# Reading a nanobody interface on Holo-[acyl-carrier-protein] synthase from Deinococcus deserti

The target is Holo-[acyl-carrier-protein] synthase from Deinococcus deserti, and the binder is a nanobody. Residues are numbered sequentially along each chain as shown.

Target sequence: MIVAVGHDLIEIERIRRMLLREGPRAQKLFAPCELEYAARLSDPTPSLAARFAAKEAFQKVWPRPHGWRDVWVERERTPDGPFPFTPPVLGFTETIAEEMRERGWVAHLTLTHTKEHASAVVVLEER

Starting nanobody, the first working design: EVQLVESGGGLVQAGGSLRLSCVASGISYGIYFMAWYRQPPGNERDWVATIKEKGTEYADSVKGRFTVSRDNAKNTLYLQMNSLEPEDTATYYCWDLSRMIWGQGTLVTVSS

Structure prediction before any mutation:
Amino acid sequence: MIVAVGHDLIEIERIRRMLLREGPRAQKLFAPCELEYAARLSDPTPSLAARFAAKEAFQKVWPRPHGWRDVWVERERTPDGPFPFTPPVLGFTETIAEEMRERGWVAHLTLTHTKEHASAVVVLEER
Amino acid sequence: EVQLVESGGGLVQAGGSLRLSCVASGISYGIYFMAWYRQPPGNERDWVATIKEKGTEYADSVKGRFTVSRDNAKNTLYLQMNSLEPEDTATYYCWDLSRMIWGQGTLVTVSS
Repeated sequence: MIVAVGHDLIEIERIRRMLLREGPRAQKLFAPCELEYAARLSDPTPSLAARFAAKEAFQKVWPRPHGWRDVWVERERTPDGPFPFTPPVLGFTETIAEEMRERGWVAHLTLTHTKEHASAVVVLEER
Repeated sequence: EVQLVESGGGLVQAGGSLRLSCVASGISYGIYFMAWYRQPPGNERDWVATIKEKGTEYADSVKGRFTVSRDNAKNTLYLQMNSLEPEDTATYYCWDLSRMIWGQGTLVTVSS
């Protein structure tokens, strides 16, 4: 059963300006794994904008306050597979993960971007 | 290993000019999204100027006096600082967004 659906759409240039003008403060919005993934790209901004959108989309479905780094996007390297990385999924702090287990909830994530915009959808499902 | 090295700092009298350089080494592609920051003595790092693939931006306090530019043949970012004021005294750092790294800084001291 679908509990909630969250969506966010953001201009990539807004995130680029933020990262260039706020530097270390803006980096604190992202988990280390998100920064590490993005650093492998020649332009990290579309990737980081999509992750920002994912955090915003999750905020719209989650019933409790939480920090920017309490939810993040994960991808694993797959050097032996048909693709260099797994599909993106959400990671959580233990506090959020425990509540999701107690409620029987799972979160589904998809991301996309164009040249100018990044978007994320989060679906919160009760199993 | 990727490094950014700033240079060109020094002591200058108010009204004077300096040109800072930031050289990127160990890179496989050019410098595209860069910024200059400064850290006045005892203060936080403040944003000064941004250069993107197309376009530049400046903090209000330096607009009209400072000019950022890039030479991708030399992988070098520049900051031309004119009409320097004592309030411009700081350690200046370059920030490379693409590689998410800082340089070591170069000290600029503007005396009255």

Nothing here has been made or tested in a laboratory: the structures and the binding outcomes are all computed predictions.

## Y29L and L97P

Q: Y29 sits in CDR1 and L97 in CDR3. What happens when the working design takes Y29L and L97P together?

A: The variant ranks worse, so the starting design remains the working design. Before the change, Y29 packs against the target's S42, while L97 rests on the target's L19 and L20. Afterwards the model finds no placement it trusts, so the new contacts can't be read. Proline stiffens a backbone, which may suit this loop poorly, but the pair doesn't show which mutation does the harm.

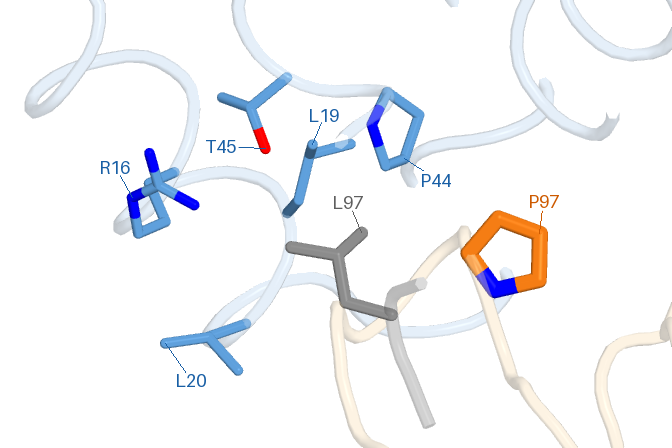
Close-up of L97P, with the old side chain in gray, the new one in orange and target residues R16, L19, L20, P44 and T45 in blue. Only one of the repeated predictions is pictured each time, with dashes for its possible hydrogen bonds; some don't hold up in repeat predictions, and the text doesn't count them.

## L97M

Q: Methionine is nonpolar, like leucine, but longer and more flexible. Does L97M alone keep what L97 offers?

A: No, this variant scores below the working design, which stays unchanged. L97 packs on the target's L19 and L20, and with methionine the predicted placement becomes uncertain. Since both side chains are nonpolar, shape may matter here as well as greasiness.

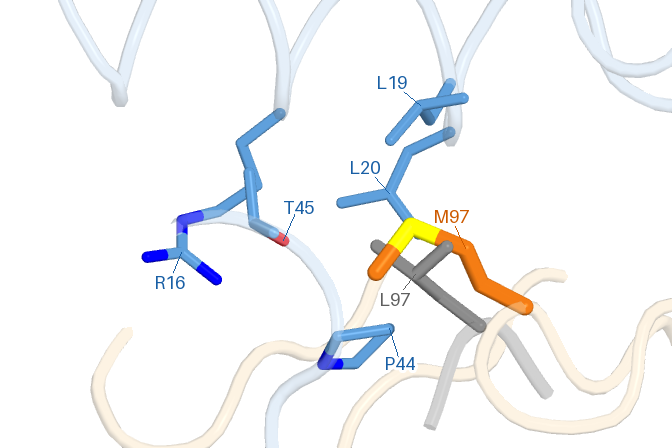
Close-up of L97M, with target residues R16, L19, L20, P44 and T45.

## M34L

Q: M34 lies in CDR1. What does M34L, a swap between two nonpolar side chains, do?

A: The modelled interface deteriorates, and M34 is kept. In the working design M34 only grazes the target's L20, so little direct contact is at stake. The variant has no reliable pose, and the contacts don't explain the result. An indirect effect on the shape of the loop is possible.

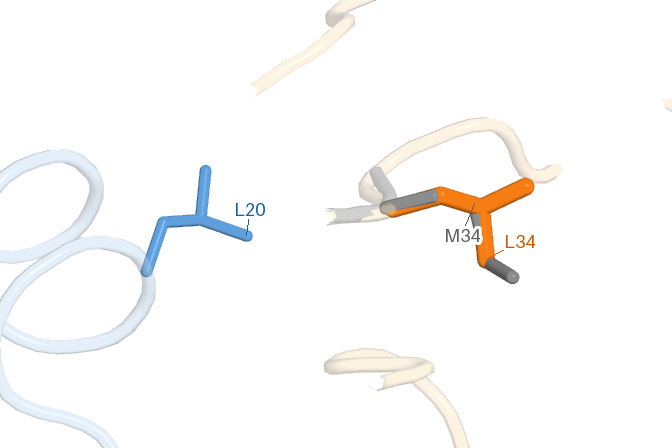
Close-up of M34L, with target residue L20.

## L97R

Q: What if position 97 in CDR3 carries a long, positively charged side chain, through L97R?

A: It ranks lower than the working design, so L97 stays. The original leucine packs on the target's L19 and L20, two nonpolar residues. Arginine's charge is probably a poor match for that surface, although the model gives no dependable view of where it would go.

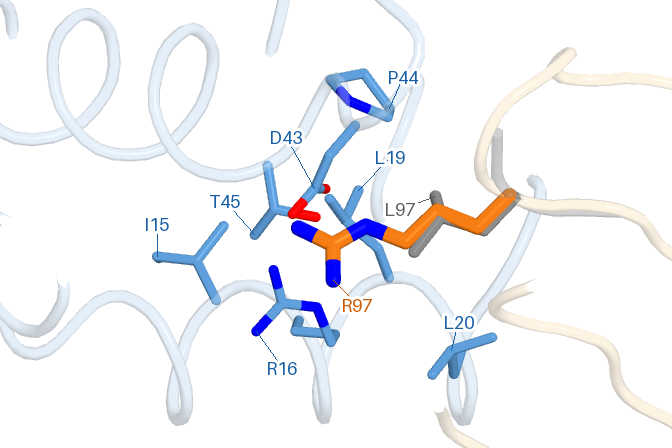
Close-up of L97R, laid onto the earlier design's pose, with target residues I15, R16, L19, L20, D43, P44 and T45.

## Y29N and F33N

Q: Two aromatic residues of CDR1 become small and polar in Y29N and F33N. How does the variant fare?

A: It ranks far better and becomes the working design, so both asparagines are carried forward. Y29 had packed on the target's S42, whereas N29 makes no steady contact. F33 had packed on the target's R16 and D43; N33 packs on L20 instead. Elsewhere, the binder's E57 now packs on R17 and its L97 reaches R16. Perhaps the smaller side chains let the nanobody settle closer, but the two mutations come together and neither can be credited alone.

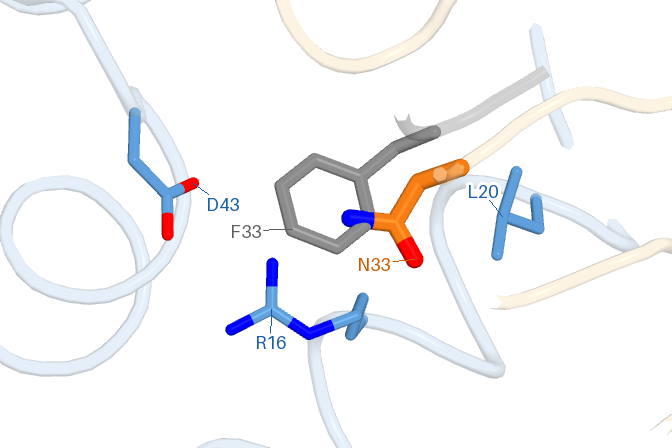
Close-up of F33N, with target residues R16, L20 and D43.

## E57W, W95F and L97Y

Q: This variant changes CDR2 through E57W and CDR3 through W95F and L97Y. Can new aromatic side chains serve in these places?

A: The prediction is a large loss, and the working design stands. E57 had formed salt bridges with the target's R17 and R21, which tryptophan, having no charge, can't replace. W95 had packed on L20 and Q27 and hydrogen-bonded to the backbone of L19; L97 had packed on R16, L19 and L20. The variant's own contacts are too uncertain to read, and the three effects can't be separated.

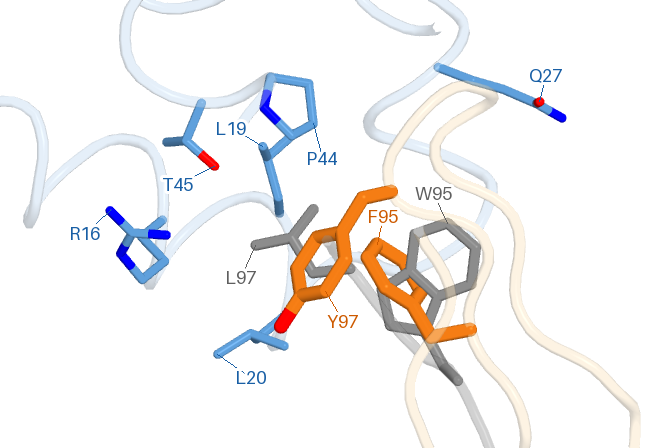
Close-up of L97Y and W95F, with target residues R16, L19, L20, Q27, P44 and T45.

## T50A, K52I and E57L

Q: All three positions are in CDR2. What follows when T50A, K52I and E57L make this loop more nonpolar?

A: The variant ranks far worse and is set aside. A50 still packs on the target's L20, and L57 still packs on R17. However, K52 loses its salt bridge with E13, as I52 packs on R16, and E57 loses its salt bridges with R17 and R21. CDR3 also gives up contacts: W95 with L20, L97 with R16 and M100 with P44. Losing charged pairs is a likely contributor, though the blame can't be divided among the mutations.

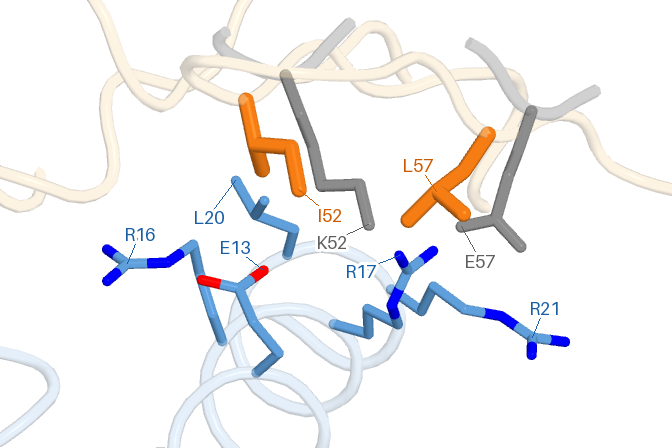
Close-up of K52I and E57L, with target residues E13, R16, R17, L20 and R21.

## K52R and L97Y

Q: K52R keeps a positive charge in CDR2, while L97Y puts a larger aromatic residue in CDR3. Does the combination help?

A: It scores far below the working design, which is kept. K52 forms a salt bridge with the target's E13 and packs on L20; L97 packs on R16, L19 and L20. No convincing pose emerges for the variant. Both new side chains are bulkier, so crowding is a plausible cause, but this pair doesn't say which one matters more.

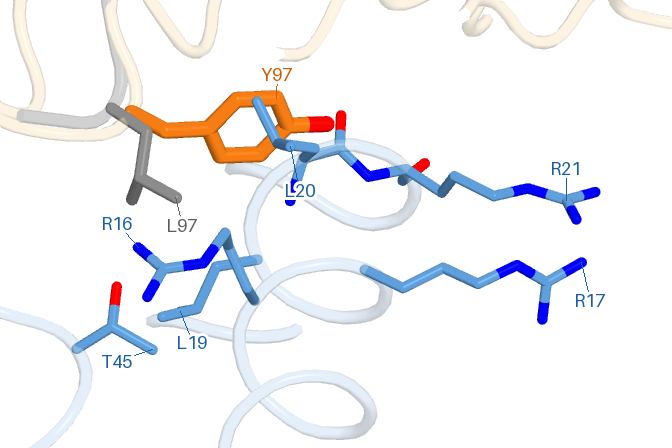
Close-up of L97Y, laid onto the earlier design's pose, with target residues R16, R17, L19, L20, R21 and T45.

## T50Q

Q: Position 50 in CDR2 holds a small threonine. What does the longer, polar glutamine of T50Q do?

A: There is a large predicted loss, and T50 remains. Threonine packs on the target's L20, but the model can't place the glutamine variant with confidence. The longer side chain may need more room than this spot offers.

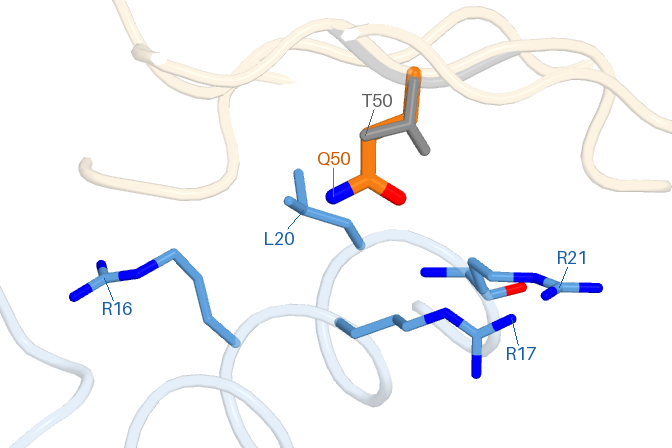
Close-up of T50Q, laid onto the earlier design's pose, with target residues R16, R17, L20 and R21.

## K52R

Q: Now K52R is tried alone. Is one positive charge in CDR2 as good as another?

A: Not in this prediction: the variant ranks far worse, and the working design keeps K52. Lysine pairs with the target's E13 and packs on L20, while the arginine version has no trustworthy pose. Charge is preserved, so arginine's greater bulk is a more likely problem than its sign.

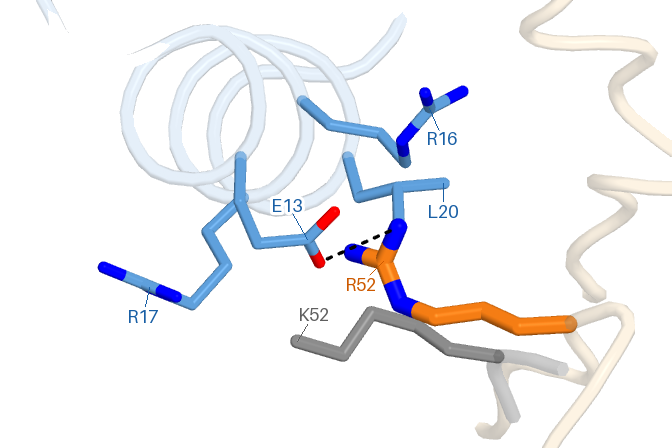
Close-up of K52R, with target residues E13, R16, R17 and L20.

## L97F

Q: Phenylalanine is nonpolar but larger than leucine. Can L97F fill the same place in CDR3?

A: The modelled interface deteriorates greatly, and L97 is retained. Leucine packs on the target's R16, L19 and L20; with phenylalanine, the position of the binder is no longer clear. A bulky ring may not fit where leucine does, even though both are nonpolar.

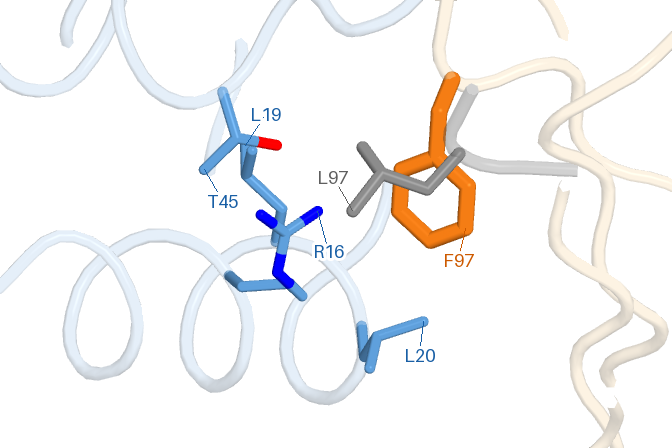
Close-up of L97F, with target residues R16, L19, L20 and T45.

## K52R and E57R

Q: Here CDR2 takes two arginines, K52R and E57R. What does reversing the charge at position 57 bring?

A: The variant ranks far lower, so neither mutation is carried forward. E57 forms salt bridges with the target's R17 and R21, and an arginine there would be expected to repel them. K52, meanwhile, pairs with E13 and packs on L20. The new contacts remain unresolved, and K52R is already harmful alone, so the share due to E57R is unknown.

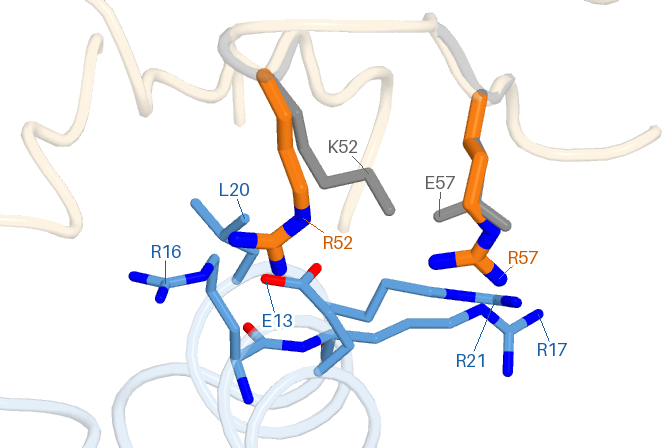
Close-up of K52R and E57R, laid onto the earlier design's pose, with target residues E13, R16, R17, L20 and R21.

## M100F

Q: M100 is a flexible nonpolar residue in CDR3. Will a rigid aromatic ring do, through M100F?

A: It ranks far worse, and M100 stays in the working design. Methionine packs on the target's A39 and P44, and the phenylalanine variant has no pose worth relying on. The stiffer, bulkier ring may adapt less well to this surface.

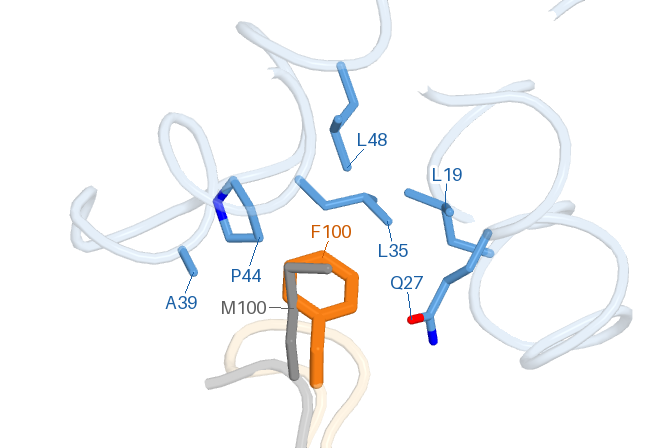
Close-up of M100F, laid onto the earlier design's pose, with target residues L19, Q27, L35, A39, P44 and L48.

## T50M, L97D and M100I

Q: This variant joins T50M in CDR2 to L97D and M100I in CDR3. How well does the set work together?

A: Its score falls far below that of the working design, which doesn't change. T50 packs on the target's L20, L97 on R16, L19 and L20, and M100 on A39 and P44. Placing a negative charge at 97, beside two leucines, is a likely weakness. Still, the predicted pose is unclear and the three mutations can't be told apart.

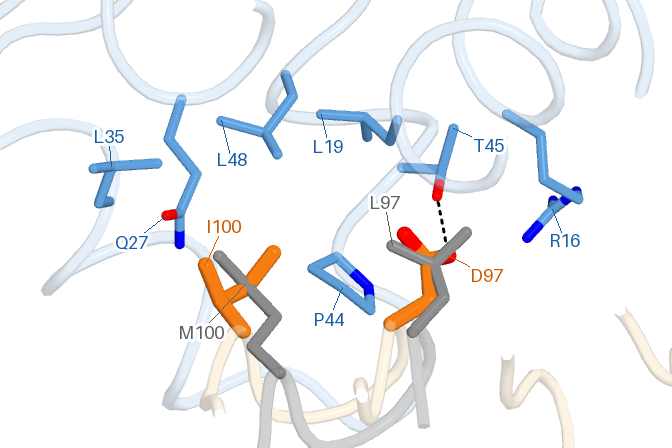
Close-up of L97D and M100I, with target residues R16, L19, Q27, L35, P44, T45 and L48.

## M34G and L97V

Q: Both mutations trim a nonpolar side chain, M34G in CDR1 and L97V in CDR3. Is less bulk an advantage?

A: No, the pair brings a large predicted loss and is dropped. M34 barely meets the target's L20, but L97 packs on R16, L19 and L20, and the shorter valine may cover them less fully. The variant's contacts can't be read with confidence, nor can the effects of the two mutations be split.

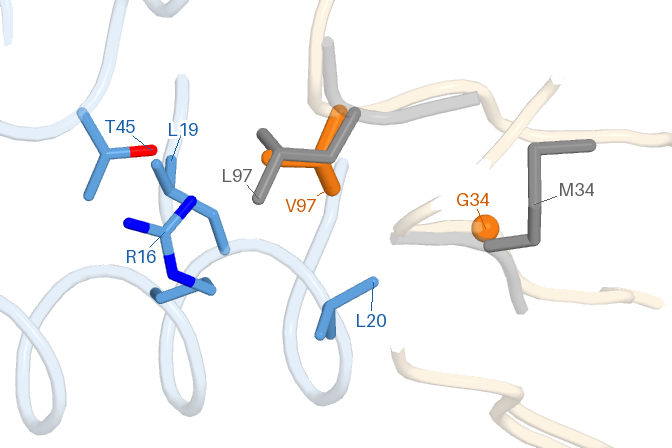
Close-up of L97V and M34G, with target residues R16, L19, L20 and T45.

## A35G

Q: A35, in CDR1, is already small. Does removing its side chain with A35G matter?

A: It matters a good deal: the variant ranks far worse, and A35 is kept. A35 itself hardly contacts the target's L20, and G35 has no steady contact. The larger shifts are elsewhere. Y37 loses its hydrogen bond to the backbone of the target's R21, and W95 leaves L20 for G23 and P24. Glycine's added flexibility may loosen the support beneath these residues.

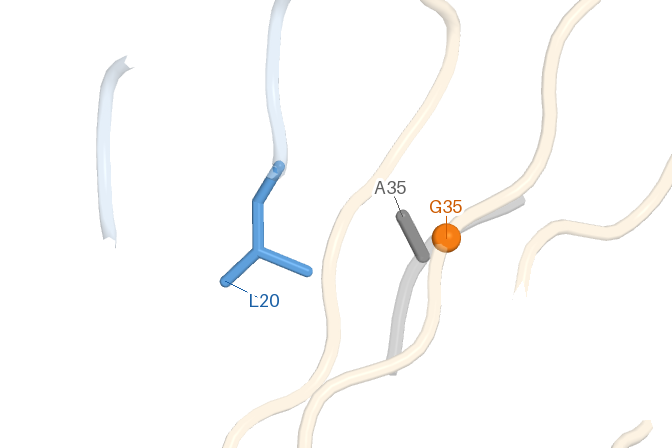
Close-up of A35G, with target residue L20.

## I31L, Y32K and K52T

Q: I31L and Y32K alter CDR1, while K52T shortens a side chain in CDR2. What does the trio do?

A: It ranks better and becomes the working design, so all three mutations are carried forward. Positions 31 and 32 make no steady target contact before or after. K52 gives up its salt bridge with the target's E13, and T52 only brushes L20, yet the binder's K54 now packs on E13. K54 may partly take over K52's role, but the trio leaves the source of the gain open.

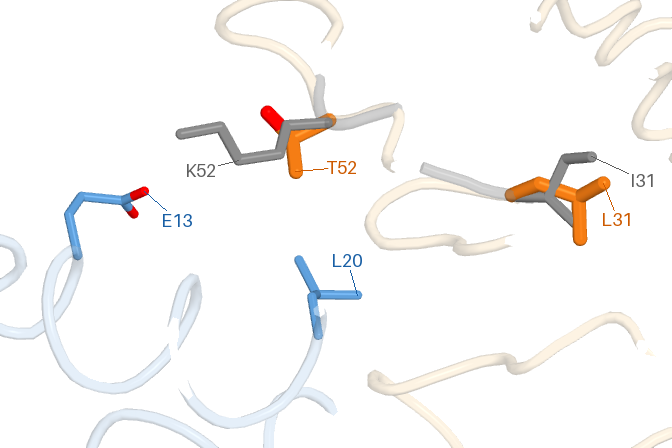
Close-up of K52T and I31L, with target residues E13 and L20.

## S28V

Q: S28 is another CDR1 residue. Does the nonpolar valine of S28V change the prediction?

A: Barely: the variant ranks level with the working design, which keeps S28. Neither serine nor valine makes a steady contact with the target, which fits the lack of any clear effect.

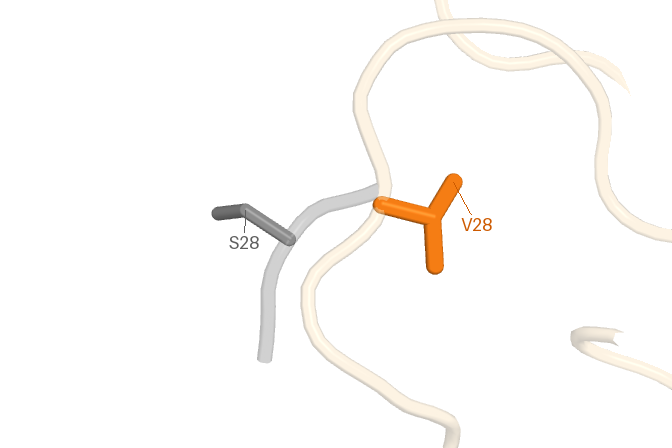
Close-up of S28V, with no target residue near enough to be drawn.

## S98N

Q: At position 98 in CDR3, S98N replaces one polar side chain with a longer one. Is the extra reach useful?

A: Yes, the modelled interface improves, and N98 joins the working design. S98 had only light contact with the target's L41, S42 and P44. N98 makes a hydrogen bond to the backbone of S42, and its greater length plausibly helps it get there. As the only mutation in this variant, S98N accounts for the predicted gain.

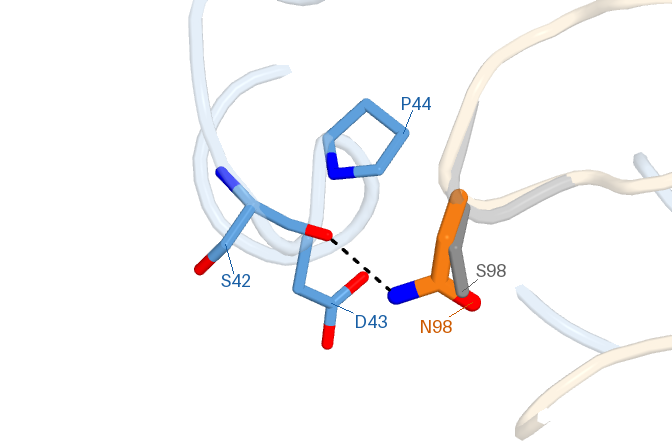
Close-up of S98N, with target residues S42, D43 and P44.

## The final design

The last working design is also the best overall, and it ranks far better than the start. It carries Y29N, F33N, I31L, Y32K, K52T and S98N, and its predicted interface is confident.

Final nanobody: EVQLVESGGGLVQAGGSLRLSCVASGISNGLKNMAWYRQPPGNERDWVATITEKGTEYADSVKGRFTVSRDNAKNTLYLQMNSLEPEDTATYYCWDLNRMIWGQGTLVTVSS

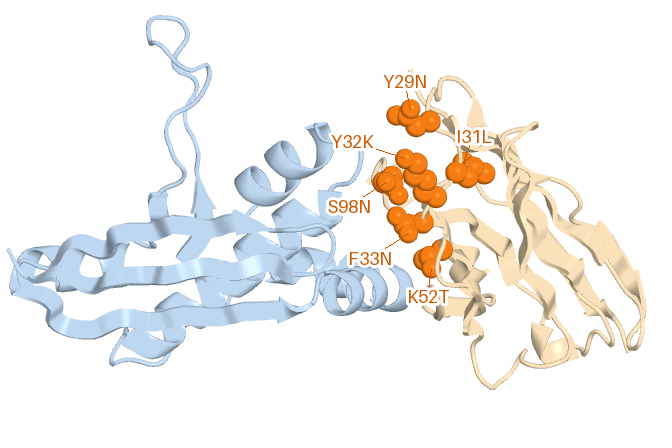
The whole final complex, with the target in pale blue, the binder in pale orange and the side chains that differ from the start as orange spheres.

## What this target wants from a binder

The predictions favor a nonpolar center that fits closely. L97 packs on the target's R16, L19 and L20, and no replacement tried there ranks better, whether larger, smaller, charged or nonpolar. Keep leucine. M100 packs on Q27, A39 and P44; phenylalanine alone is harmful there, while isoleucine fails only in company. W95 packs on L20, and its one replacement also came with others, so its own value is less certain.

In CDR2, position 50 favors a small side chain against L20, and glutamine is one to avoid. E57 suits the positive charges of R17 and R21. Every variant that removes its negative charge ranks far worse, though always alongside other mutations. At position 52, avoid arginine; threonine is acceptable within its winning trio, where K54 packs on E13.

In CDR1, small polar residues at 29 and 33 are favored as a pair, with N33 packing on R16 and L20. Keep A35, whose loss disturbs contacts elsewhere. At 98, asparagine is favored for its hydrogen bond to the backbone of S42.

The framework contributes too: Y37 hydrogen-bonds to the backbone of L20, R21, E22 and G23, W47 packs on R21, and W102 packs on P24. These three were never varied, so keeping them is a cautious choice rather than a tested lesson.